Designing a minibinder against a DUF2092 domain-containing protein

An aspartate on one of the target's helices stood out at this site, since a tyrosine and two arginines of the starting binder all converged on it. The target was a DUF2092 domain-containing protein from an Ignavibacteria bacterium, and the binder had 94 residues. All structures and binding effects here were computed, and none should be taken as an experimental measurement.

Target sequence: MSKKSIKLILKTLLLSVVFSGNAFSQIDSSAVSILDSMSSVVTSLESCSFELTTEYDIYNTRFGLVKHSDKANVYLKAPDKFFINREGDKGNKEFYYDGKTIYYYSKDNNQYASMSAPPTIMETIDSIQNEYGIEFPASDIFYPDLVDEMLSNSDNLAYLGLTNADNKECHHIAGTNNEFAYQVWIAADGSFLPVKMVIVYTGKAGSPQYEATFRNWILNPELQGTMFDFIIPAGATKIKIIKK

Starting binder: NLEALAAELEALYQELVKSPASDDLEAFLERVEEILERYRESADDEEKYERIAERYRRRVNRMIMVKRNVEFKRKPLDESRFFRHIRRRFNNDD

Predicted complex (target, then binder):
């Protein structure tokens, strides 16, 4: 084997390593632009409503991944009011936030709880998740720093082009890191509203998935202030939610 | 008027998105401030004006960093808001 042949093999090997390219973060500016447009739309809303369908896996040692689902109707009035009606595997529940207090109401049991809350929607969602383990799926899209957080936690972020999701033409975006992979579908009709999100937790046993579908967006509706006020139903029993 | 401000800033942002990395991209930050100054005295809602200003300063700076291939500082996932509600569902020790 000549010296020229060895040099060519080494140069080819080095070029292959460079083209194998998994040593680089790859961030598409098109993906960032579309995500920024979505975030700008949703964070600029003074009020909104939508339907949210979720499906998620919980690992069970006997059966592997067990799928659960729920459906919610969400009503938000910035900065400090929300009403959420949630139905699904964990029962029929309502949440009322009036800017000072969040109320939980179990329709199945005619039971309610009240908890002090911070003065904004997003602080309240964080607070009750941290203190009580109460989760509001897909709320992360409403944080103003969503795209910064994506960039800080993604090895890859790519625009995959146009596709259909939930019978809508969508921009399709995918990102990865060493713990999970995610996809976002954003309406391609000029609204930039989120349509679907999927997260695959590749770093967990069985790679459990979470899926959210947004439907029936109403932007900046006139929402009556009394919608966010909890009125104790007749015969309702007050309960205390256990802190985590 | 704030609709005109947002529209002008969006047009500037889209111009940046199309700009090659070799351009003087930092000039876009100065142009954001020039546009903001032209609308400052006519803004009828100071809180909304400041929210629009912060949004576009952040968007323009972020797009410049992306085009310059600047690495973003990795956060520990337990300190990150990125899909936090969902991630906690899979960290069931809490």
């Amino acid at each position: 084997m000549s010296k020229k042949s060895i040099k060519l093999i080494l140069k080819t090997l080095l070029l292959s390593v460079v083209f194998s390219g998994n040593a680089f973060s790859q961030i598409d500016s098109s993906a960032v632009s579309i995500l920024d447009s979505m975030s700008s739309v949703v964070t600029s809303l003074e009020s909104c409503s939508f339907e949210l369908t979720t499906e998620y896996d919980i690992y069970n040692t006997r059966f592997g991944l067990v799928k659960h689902s729920d459906k919610a109707n969400v009503y938000l009035k910035a900065p400090d009011k929300f009403f959420i009606n949630r139905e699904g595997d964990k029962g029929n529940k309502e949440f009322y936030y009036d800017g000072k207090t969040i109320y939980y109401y179990s329709k199945d049991n005619n039971q309610y709880a009240s908890m002090s809350a911070p003065p904004t929607i997003m602080e309240t969602i964080d607070s009750i998740q941290n203190e009580y383990g109460i989760e509001f799926p897909a709320s992360d899209i409403f944080y103003p720093d969503l795209v910064d957080e994506m960039l800080s936690n993604s090895d890859n972020l790519a625009y995959l082009g146009l596709t259909n999701a939930d019978n809508k033409e969508c921009h399709h975006i995918a990102g990865t890191n060493n713990e999970f992979a995610y996809q976002v579908w954003i309406a391609a009709d000029g609204s930039f509203l989120p349509v679907k999100m999927v997260i695959v937790y590749t770093g967990k046993a069985g790679s459990p998935q979470y899926e959210a579908t947004f439907r029936n967006w109403i932007l900046n509706p006139e929402l009556q202030g009394t919608m966010f006020d909890f009125i104790i139903p007749a015969g309702a029993t007050k309960i205390k939610i256990i802190k985590k | 008027n704030l609709e005109a401000l947002a529209a002008e800033l969006e047009a500037l942002y889209q111009e940046l998105v199309k700009s090659p990395a070799s351009d003087d991209l930092e000039a876009f930050l100065e142009r954001v401030e020039e546009i903001l100054e032209r609308y400052r005295e006519s803004a009828d809602d100071e809180e909304k004006y400041e929210r629009i200003a912060e949004r576009y300063r952040r968007r323009v700076n972020r797009m410049i960093m992306v085009k310059r291939n600047v690495e973003f500082k990795r956060k520990p996932l337990d300190e990150s808001r990125f899909f936090r509600h969902i991630r906690r569902r899979f960290n069931n020790d809490d």

That aspartate was target Asp36. The binder's first and third helices lay against the target helix carrying it, a binder loop ran past target residues 149 to 155, and the fourth helix covered an aromatic patch of strands. Substitutions below always refer to the binder, and the starting design was the first lead.

1. As a result of Phe72 to Met, Leu77 to Met and Phe90 to Trp, predicted affinity held, and the lead stayed. Both loop methionines found partners, Met72 at target Leu151 and Ser152, and Met77 at target Phe180 and Tyr201. Trp90 lost the phenylalanine's packing around target Tyr201 and Pro208, and the pose shifted. Gains and losses may have cancelled.

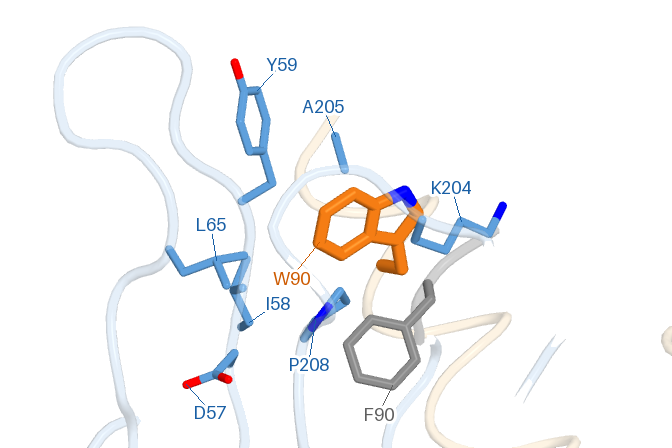
Phe90 to Trp near target Lys204 and Pro208, with the old side chain gray, the new one orange and target residues blue. The close-ups each come from a single predicted structure, whose polar contacts are dashed; the description keeps to bonds found in a majority of the models.

2. The call for Arg55 to His, Arg62 to His and Arg84 to Asn was that predicted binding fell sharply. No reliable pose emerged. Arg55 had rested on target Ser40, while Arg62 had formed salt bridges with target Asp36 and Asp148, and Arg84 with target Asp126. Shorter, largely neutral side chains probably could not replace those pairings.

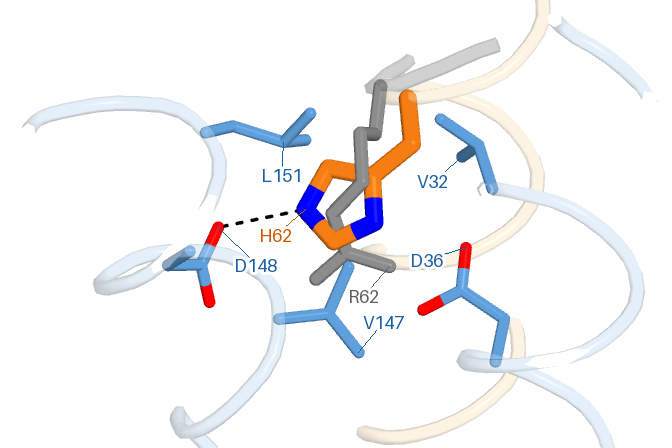
Arg62 to His among target Asp36, Asp148 and Leu151.

3. With Phe72 to Glu, Leu77 to Ile and Arg84 to Trp, the mutant underperformed the current lead in prediction. Glu72 gave up packing on target Leu151 and put a negative charge near target Asp148. Ile77 no longer reached target Phe180, and Trp84 traded the bridge to target Asp126 for contact with Gln129 and Asn130. Any of these could have contributed.

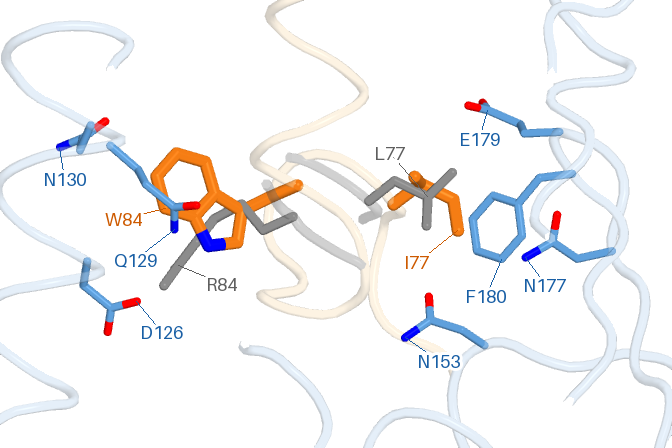
Leu77 to Ile and Arg84 to Trp, with target Asp126, Gln129, Asn153 and Phe180.

4. Arg89 to Lys read as probably no real change in predicted affinity, and was not kept. In the fourth helix, lysine preserved the charge and the contact with target Tyr56, and added target Tyr210. Either long, basic side chain seemed to suit these rings.

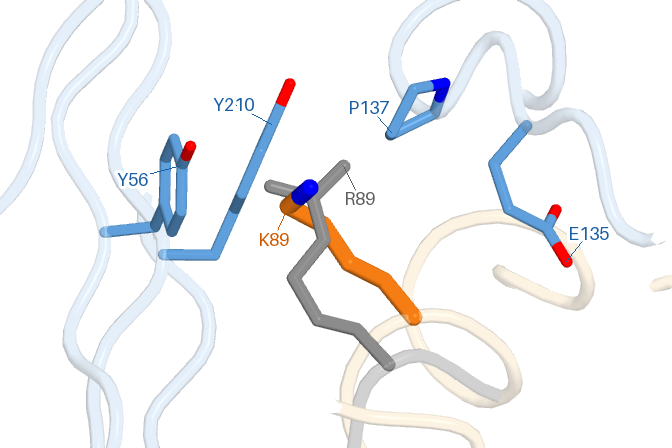
Arg89 to Lys beside target Tyr56 and Tyr210.

5. Following Arg51 to Lys, Ile86 to Ala and Arg87 to Tyr, predicted affinity increased, and this mutant became the current lead. Position 51, in the third helix, had no lasting target contact either way. Ala86 still touched target Ile199 and Tyr210, while Tyr87 kept target Phe180 but not Tyr201. The smaller alanine may have let the fourth helix settle differently, though no substitution was tested alone.

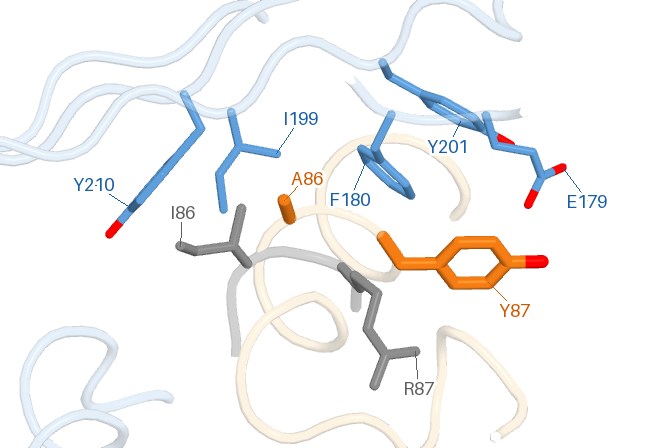
Ile86 to Ala and Arg87 to Tyr, with target Phe180, Ile199 and Tyr210.

6. For Phe83 to Thr, His85 to Glu and Tyr87 to Lys, modelled binding was down. Thr83 lost the ring's contacts with target Phe180 and Tyr182, and Lys87 only grazed Phe180. Glu85 made new hydrogen bonds but sat against target Glu135. Stripping two rings from the aromatic patch was a plausible cost.

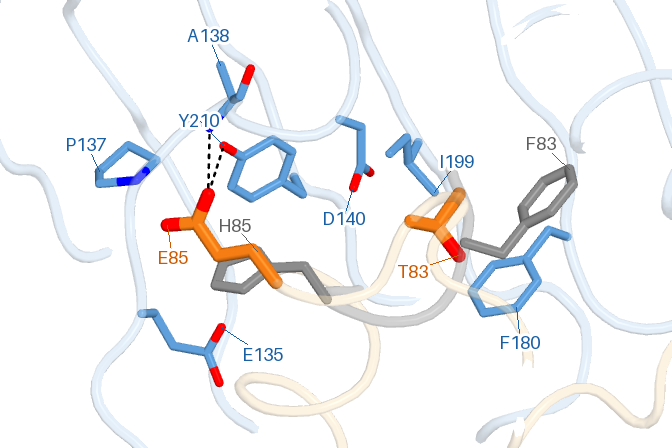
His85 to Glu and Phe83 to Thr, with target Glu135, Asp140, Phe180 and Tyr210.

7. Asn69 to Leu left the mutant far behind the current lead in predicted binding. This loop asparagine had only brushed target Ser25, and leucine found no stable partner. Binder Leu77 also lost target Asn153 and Glu179. The direct contacts did not explain so large a drop, which may have reflected a change in loop shape.

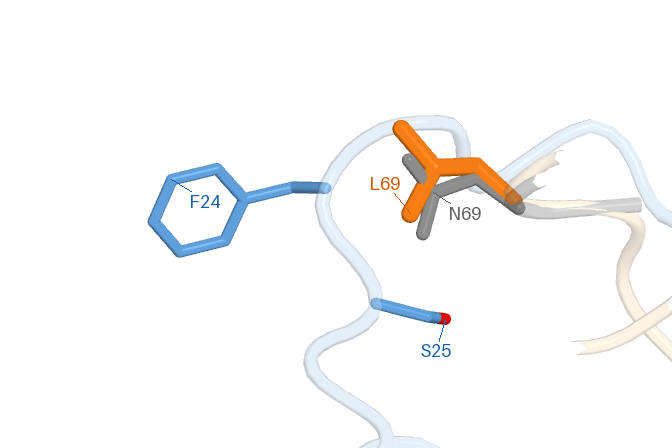
Asn69 to Leu near target Phe24 and Ser25.

8. The prediction for Arg55 to Gln, Glu71 to Phe and Ala86 to Pro was a large loss in affinity. Gln55 hydrogen-bonded to target Ser40, and position 71 stayed clear of the target. Pro86 moved from target Ile199 toward Tyr201 as the pose shifted. Proline lacks a backbone NH and may have distorted the fourth helix.

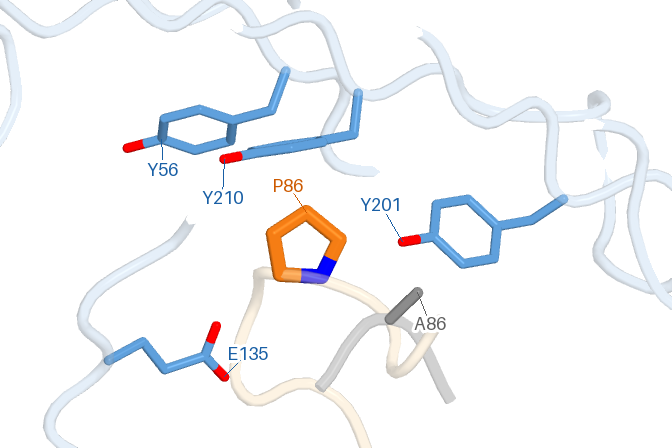
Ala86 to Pro near target Tyr201 and Tyr210, with the old binder overlaid on the new pose.

9. As a result of Phe83 to Tyr, Ala86 to Ser and Arg88 to Met, expected affinity decreased steeply. Tyr83 left target Tyr182 for Tyr201, Ser86 lost the packing on target Ile199 and Tyr210, and Met88 could not keep the salt bridge to target Glu135. The mutant apparently added polarity at a greasy surface while removing a useful charge.

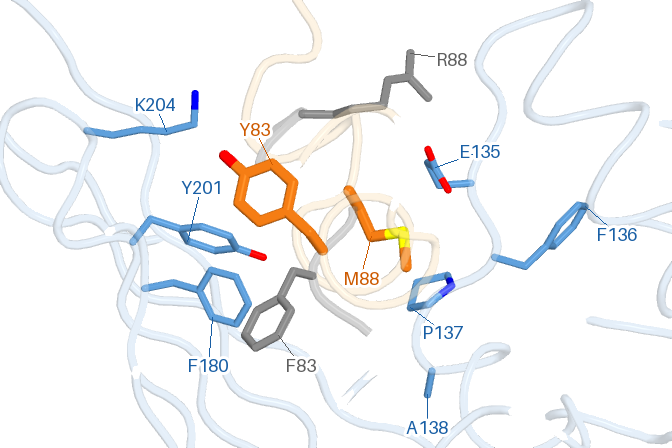
Phe83 to Tyr and Arg88 to Met, with target Glu135, Phe180 and Tyr201.

10. The call for Arg88 to Asn was weaker predicted binding. The short, neutral side chain lost the bridge to target Glu135 and found nothing in its place. As a lone substitution, it suggested that arginine's charge and reach mattered here.

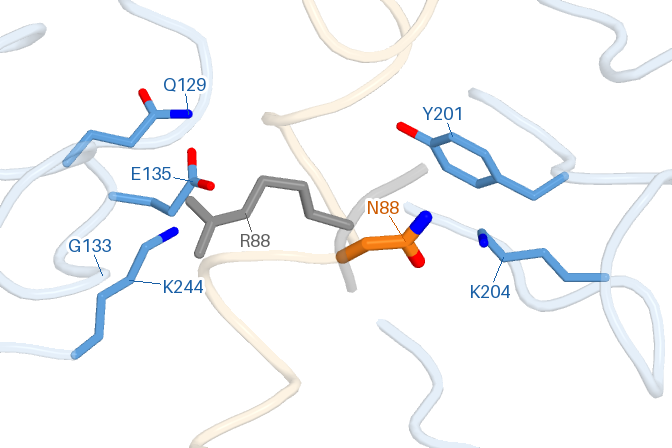
Arg88 to Asn near target Gln129 and Glu135.

11. With Phe72 to Met, Arg88 to Val and Asn91 to Glu, the mutant was predicted to underperform the current lead. Met72 preserved contact with target Leu151 and Ser152, and Glu91 lost only glancing contacts. Val88 touched target Glu135 without pairing with its charge, consistent with the previous mutant.

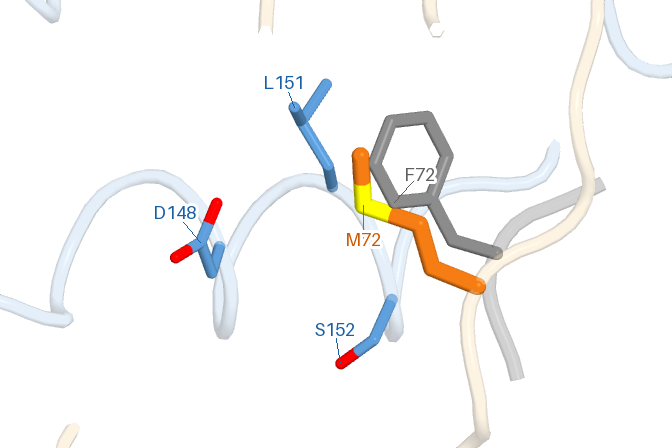
Phe72 to Met beside target Asp148, Leu151 and Ser152.

12. Arg68 to Asn read as a probable loss in predicted affinity. Neither side chain, at the end of the third helix, held any target contact. Binder Lys75 and Leu77 lost their interactions with target Asn153, so the effect may have been indirect.

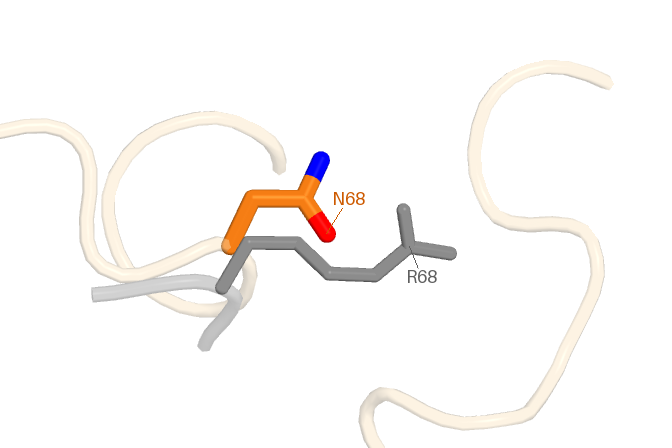
Arg68 to Asn, with no target residue near enough to be drawn.

13. After Phe72 to His, Phe82 to Trp and Arg88 to Tyr, predicted affinity decreased. His72 kept target Leu151. In the loop, Trp82 retained target Leu146 and Met150 but lost Tyr182, Val184 and Ile199, perhaps being too bulky to sit as phenylalanine had. The bridge from position 88 to target Glu135 was again missing.

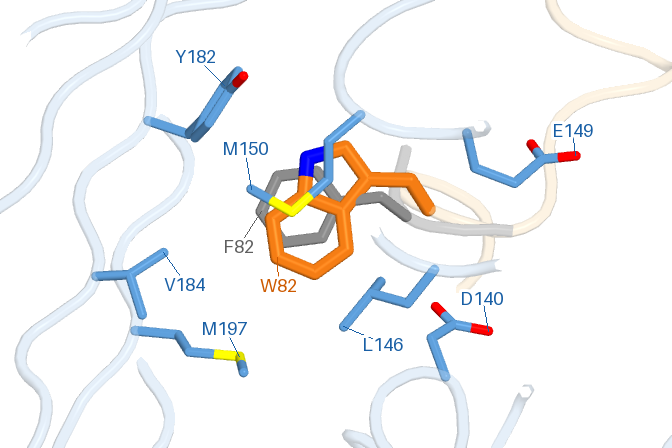
Phe82 to Trp among target Leu146, Met150, Tyr182 and Val184.

14. For Val66 to Tyr, modelled binding was sharply down. The third-helix valine had fitted against target Ile27 and Val32, whereas the mutant could not be placed with confidence. The ring was probably too large for that space.

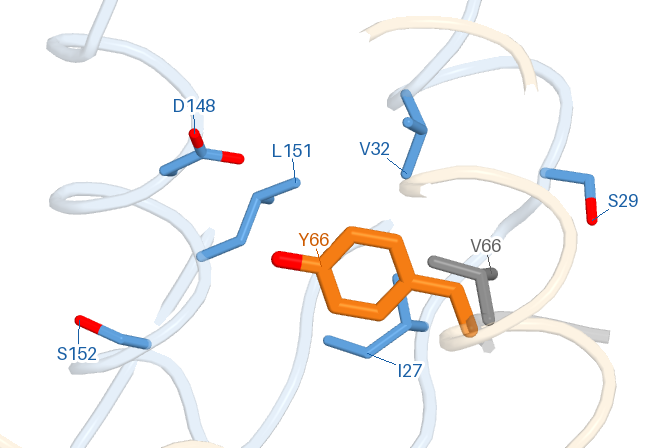
Val66 to Tyr among target Ile27, Val32 and Leu151.

15. Ser80 to Asn outperformed the current lead in prediction and replaced it. The loop serine had only skimmed target Glu149 and Asn153. Asparagine hydrogen-bonded to the target's Glu149 backbone, Ser152 and Asn153, so its longer reach and amide group likely anchored the loop.

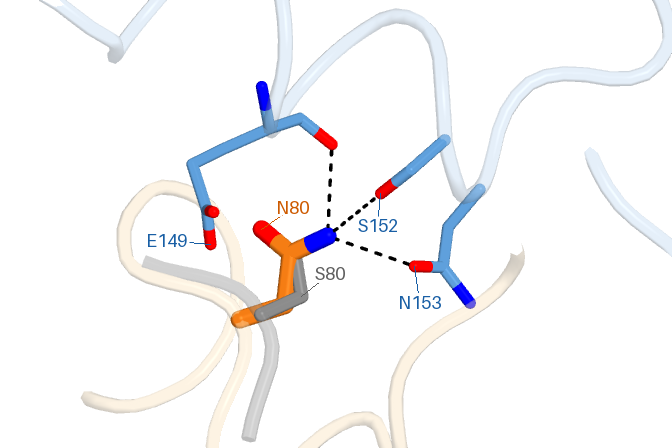
Ser80 to Asn with target Glu149, Ser152 and Asn153.

16. The prediction for Asn69 to Leu, Arg89 to Lys and Phe90 to Val was a large affinity loss. Leu69 now touched target Phe24, but this substitution had already fared badly alone. Lys89 added target Tyr210 while approaching the like charge of target Arg86. Val90 lost the ring's contacts with target Phe180, Gln209 and Tyr210.

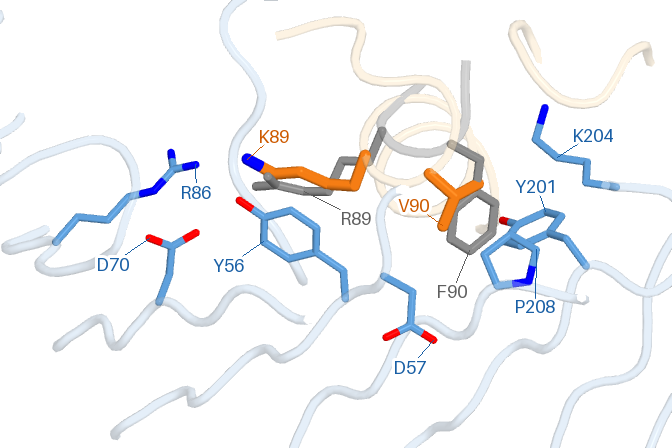
Phe90 to Val and Arg89 to Lys, with target Tyr56, Arg86, Tyr201 and Pro208.

17. As a result of Arg68 to Asn, Lys73 to Pro and Arg89 to Lys, predicted affinity increased, giving a new lead. Asn68 remained off the target, and Lys89 again added target Tyr210. Where Lys73 had merely grazed target Ser152, Pro73 made a backbone hydrogen bond to it. Alone on earlier leads, Asn68 had hurt and Lys89 had been neutral. Loop stiffening by proline was therefore a plausible cause, though it was never isolated.

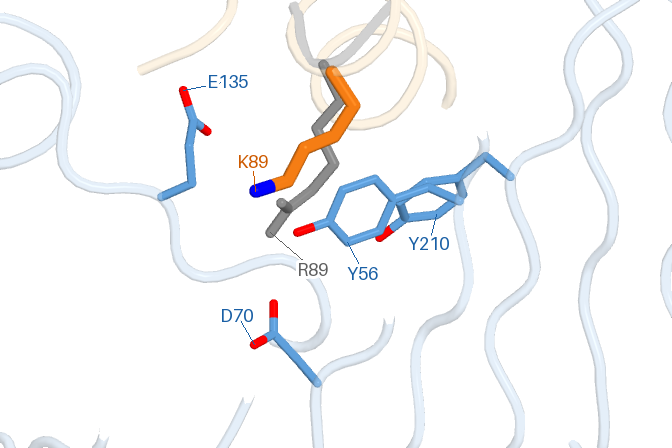
Arg89 to Lys beside target Tyr56 and Tyr210.

18. The call for Arg62 to Tyr, Asn80 to Met and His85 to Ile was far weaker predicted binding. Tyr62 lost the bridges to target Asp36 and Asp148, Met80 the hydrogen bonds to target Glu149 and Asn153, and Ile85 those to target Glu135 and Asp140. Packing alone seemed a poor exchange on this acidic surface.

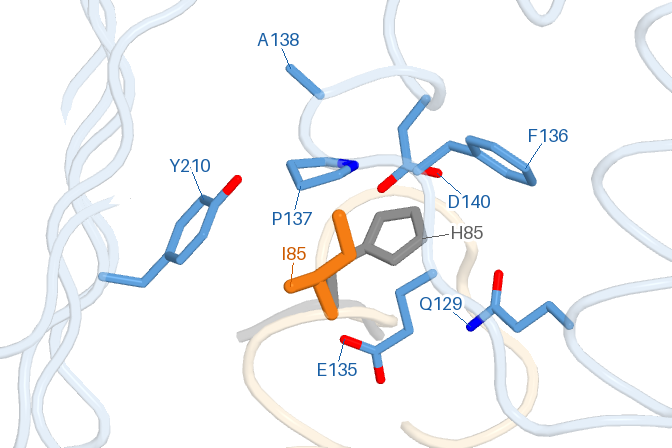
His85 to Ile near target Glu135, Pro137, Asp140 and Tyr210.

Mutant 17 was the best design, combining the substitutions of mutants 5, 15 and 17. Its interface was modelled with confidence, and its predicted binding was far better than the starting design's.

Final binder: NLEALAAELEALYQELVKSPASDDLEAFLERVEEILERYRESADDEEKYEKIAERYRRRVNRMIMVKNNVEFPRKPLDENRFFRHAYRKFNNDD

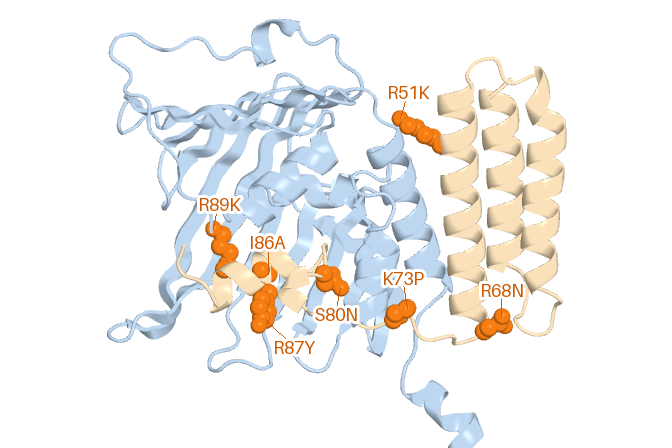
The final complex, with the target pale blue, the binder pale orange and side chains that differ from the start as orange spheres.

The predictions favored basic and hydrogen-bonding side chains against the target's acids: binder Arg62 at target Asp36 and Asp148, Arg84 at target Asp126, His85 at target Asp140, and Arg88 at target Glu135. Of these, only Arg88 was tested alone. In the loop they favored Asn80 against target Glu149 and Asn153, along with Asn69 and possibly Pro73.

At the hydrophobic surfaces they favored a compact Val66 against target Ile27 and Val32. The best design also placed Phe82, Phe83, Tyr87 and Phe90 over the patch around target Phe180, Tyr182, Ile199 and Tyr201, with a small Ala86 among them. Position 89 accepted arginine or lysine.

The predictions argued against a large ring at binder position 66, leucine at 69 and loss of the charge at 88. Less certainly, because the evidence came from combined substitutions, they disfavored removing Arg62, placing an acid at 72, putting proline or serine at 86, and stripping rings from the aromatic patch.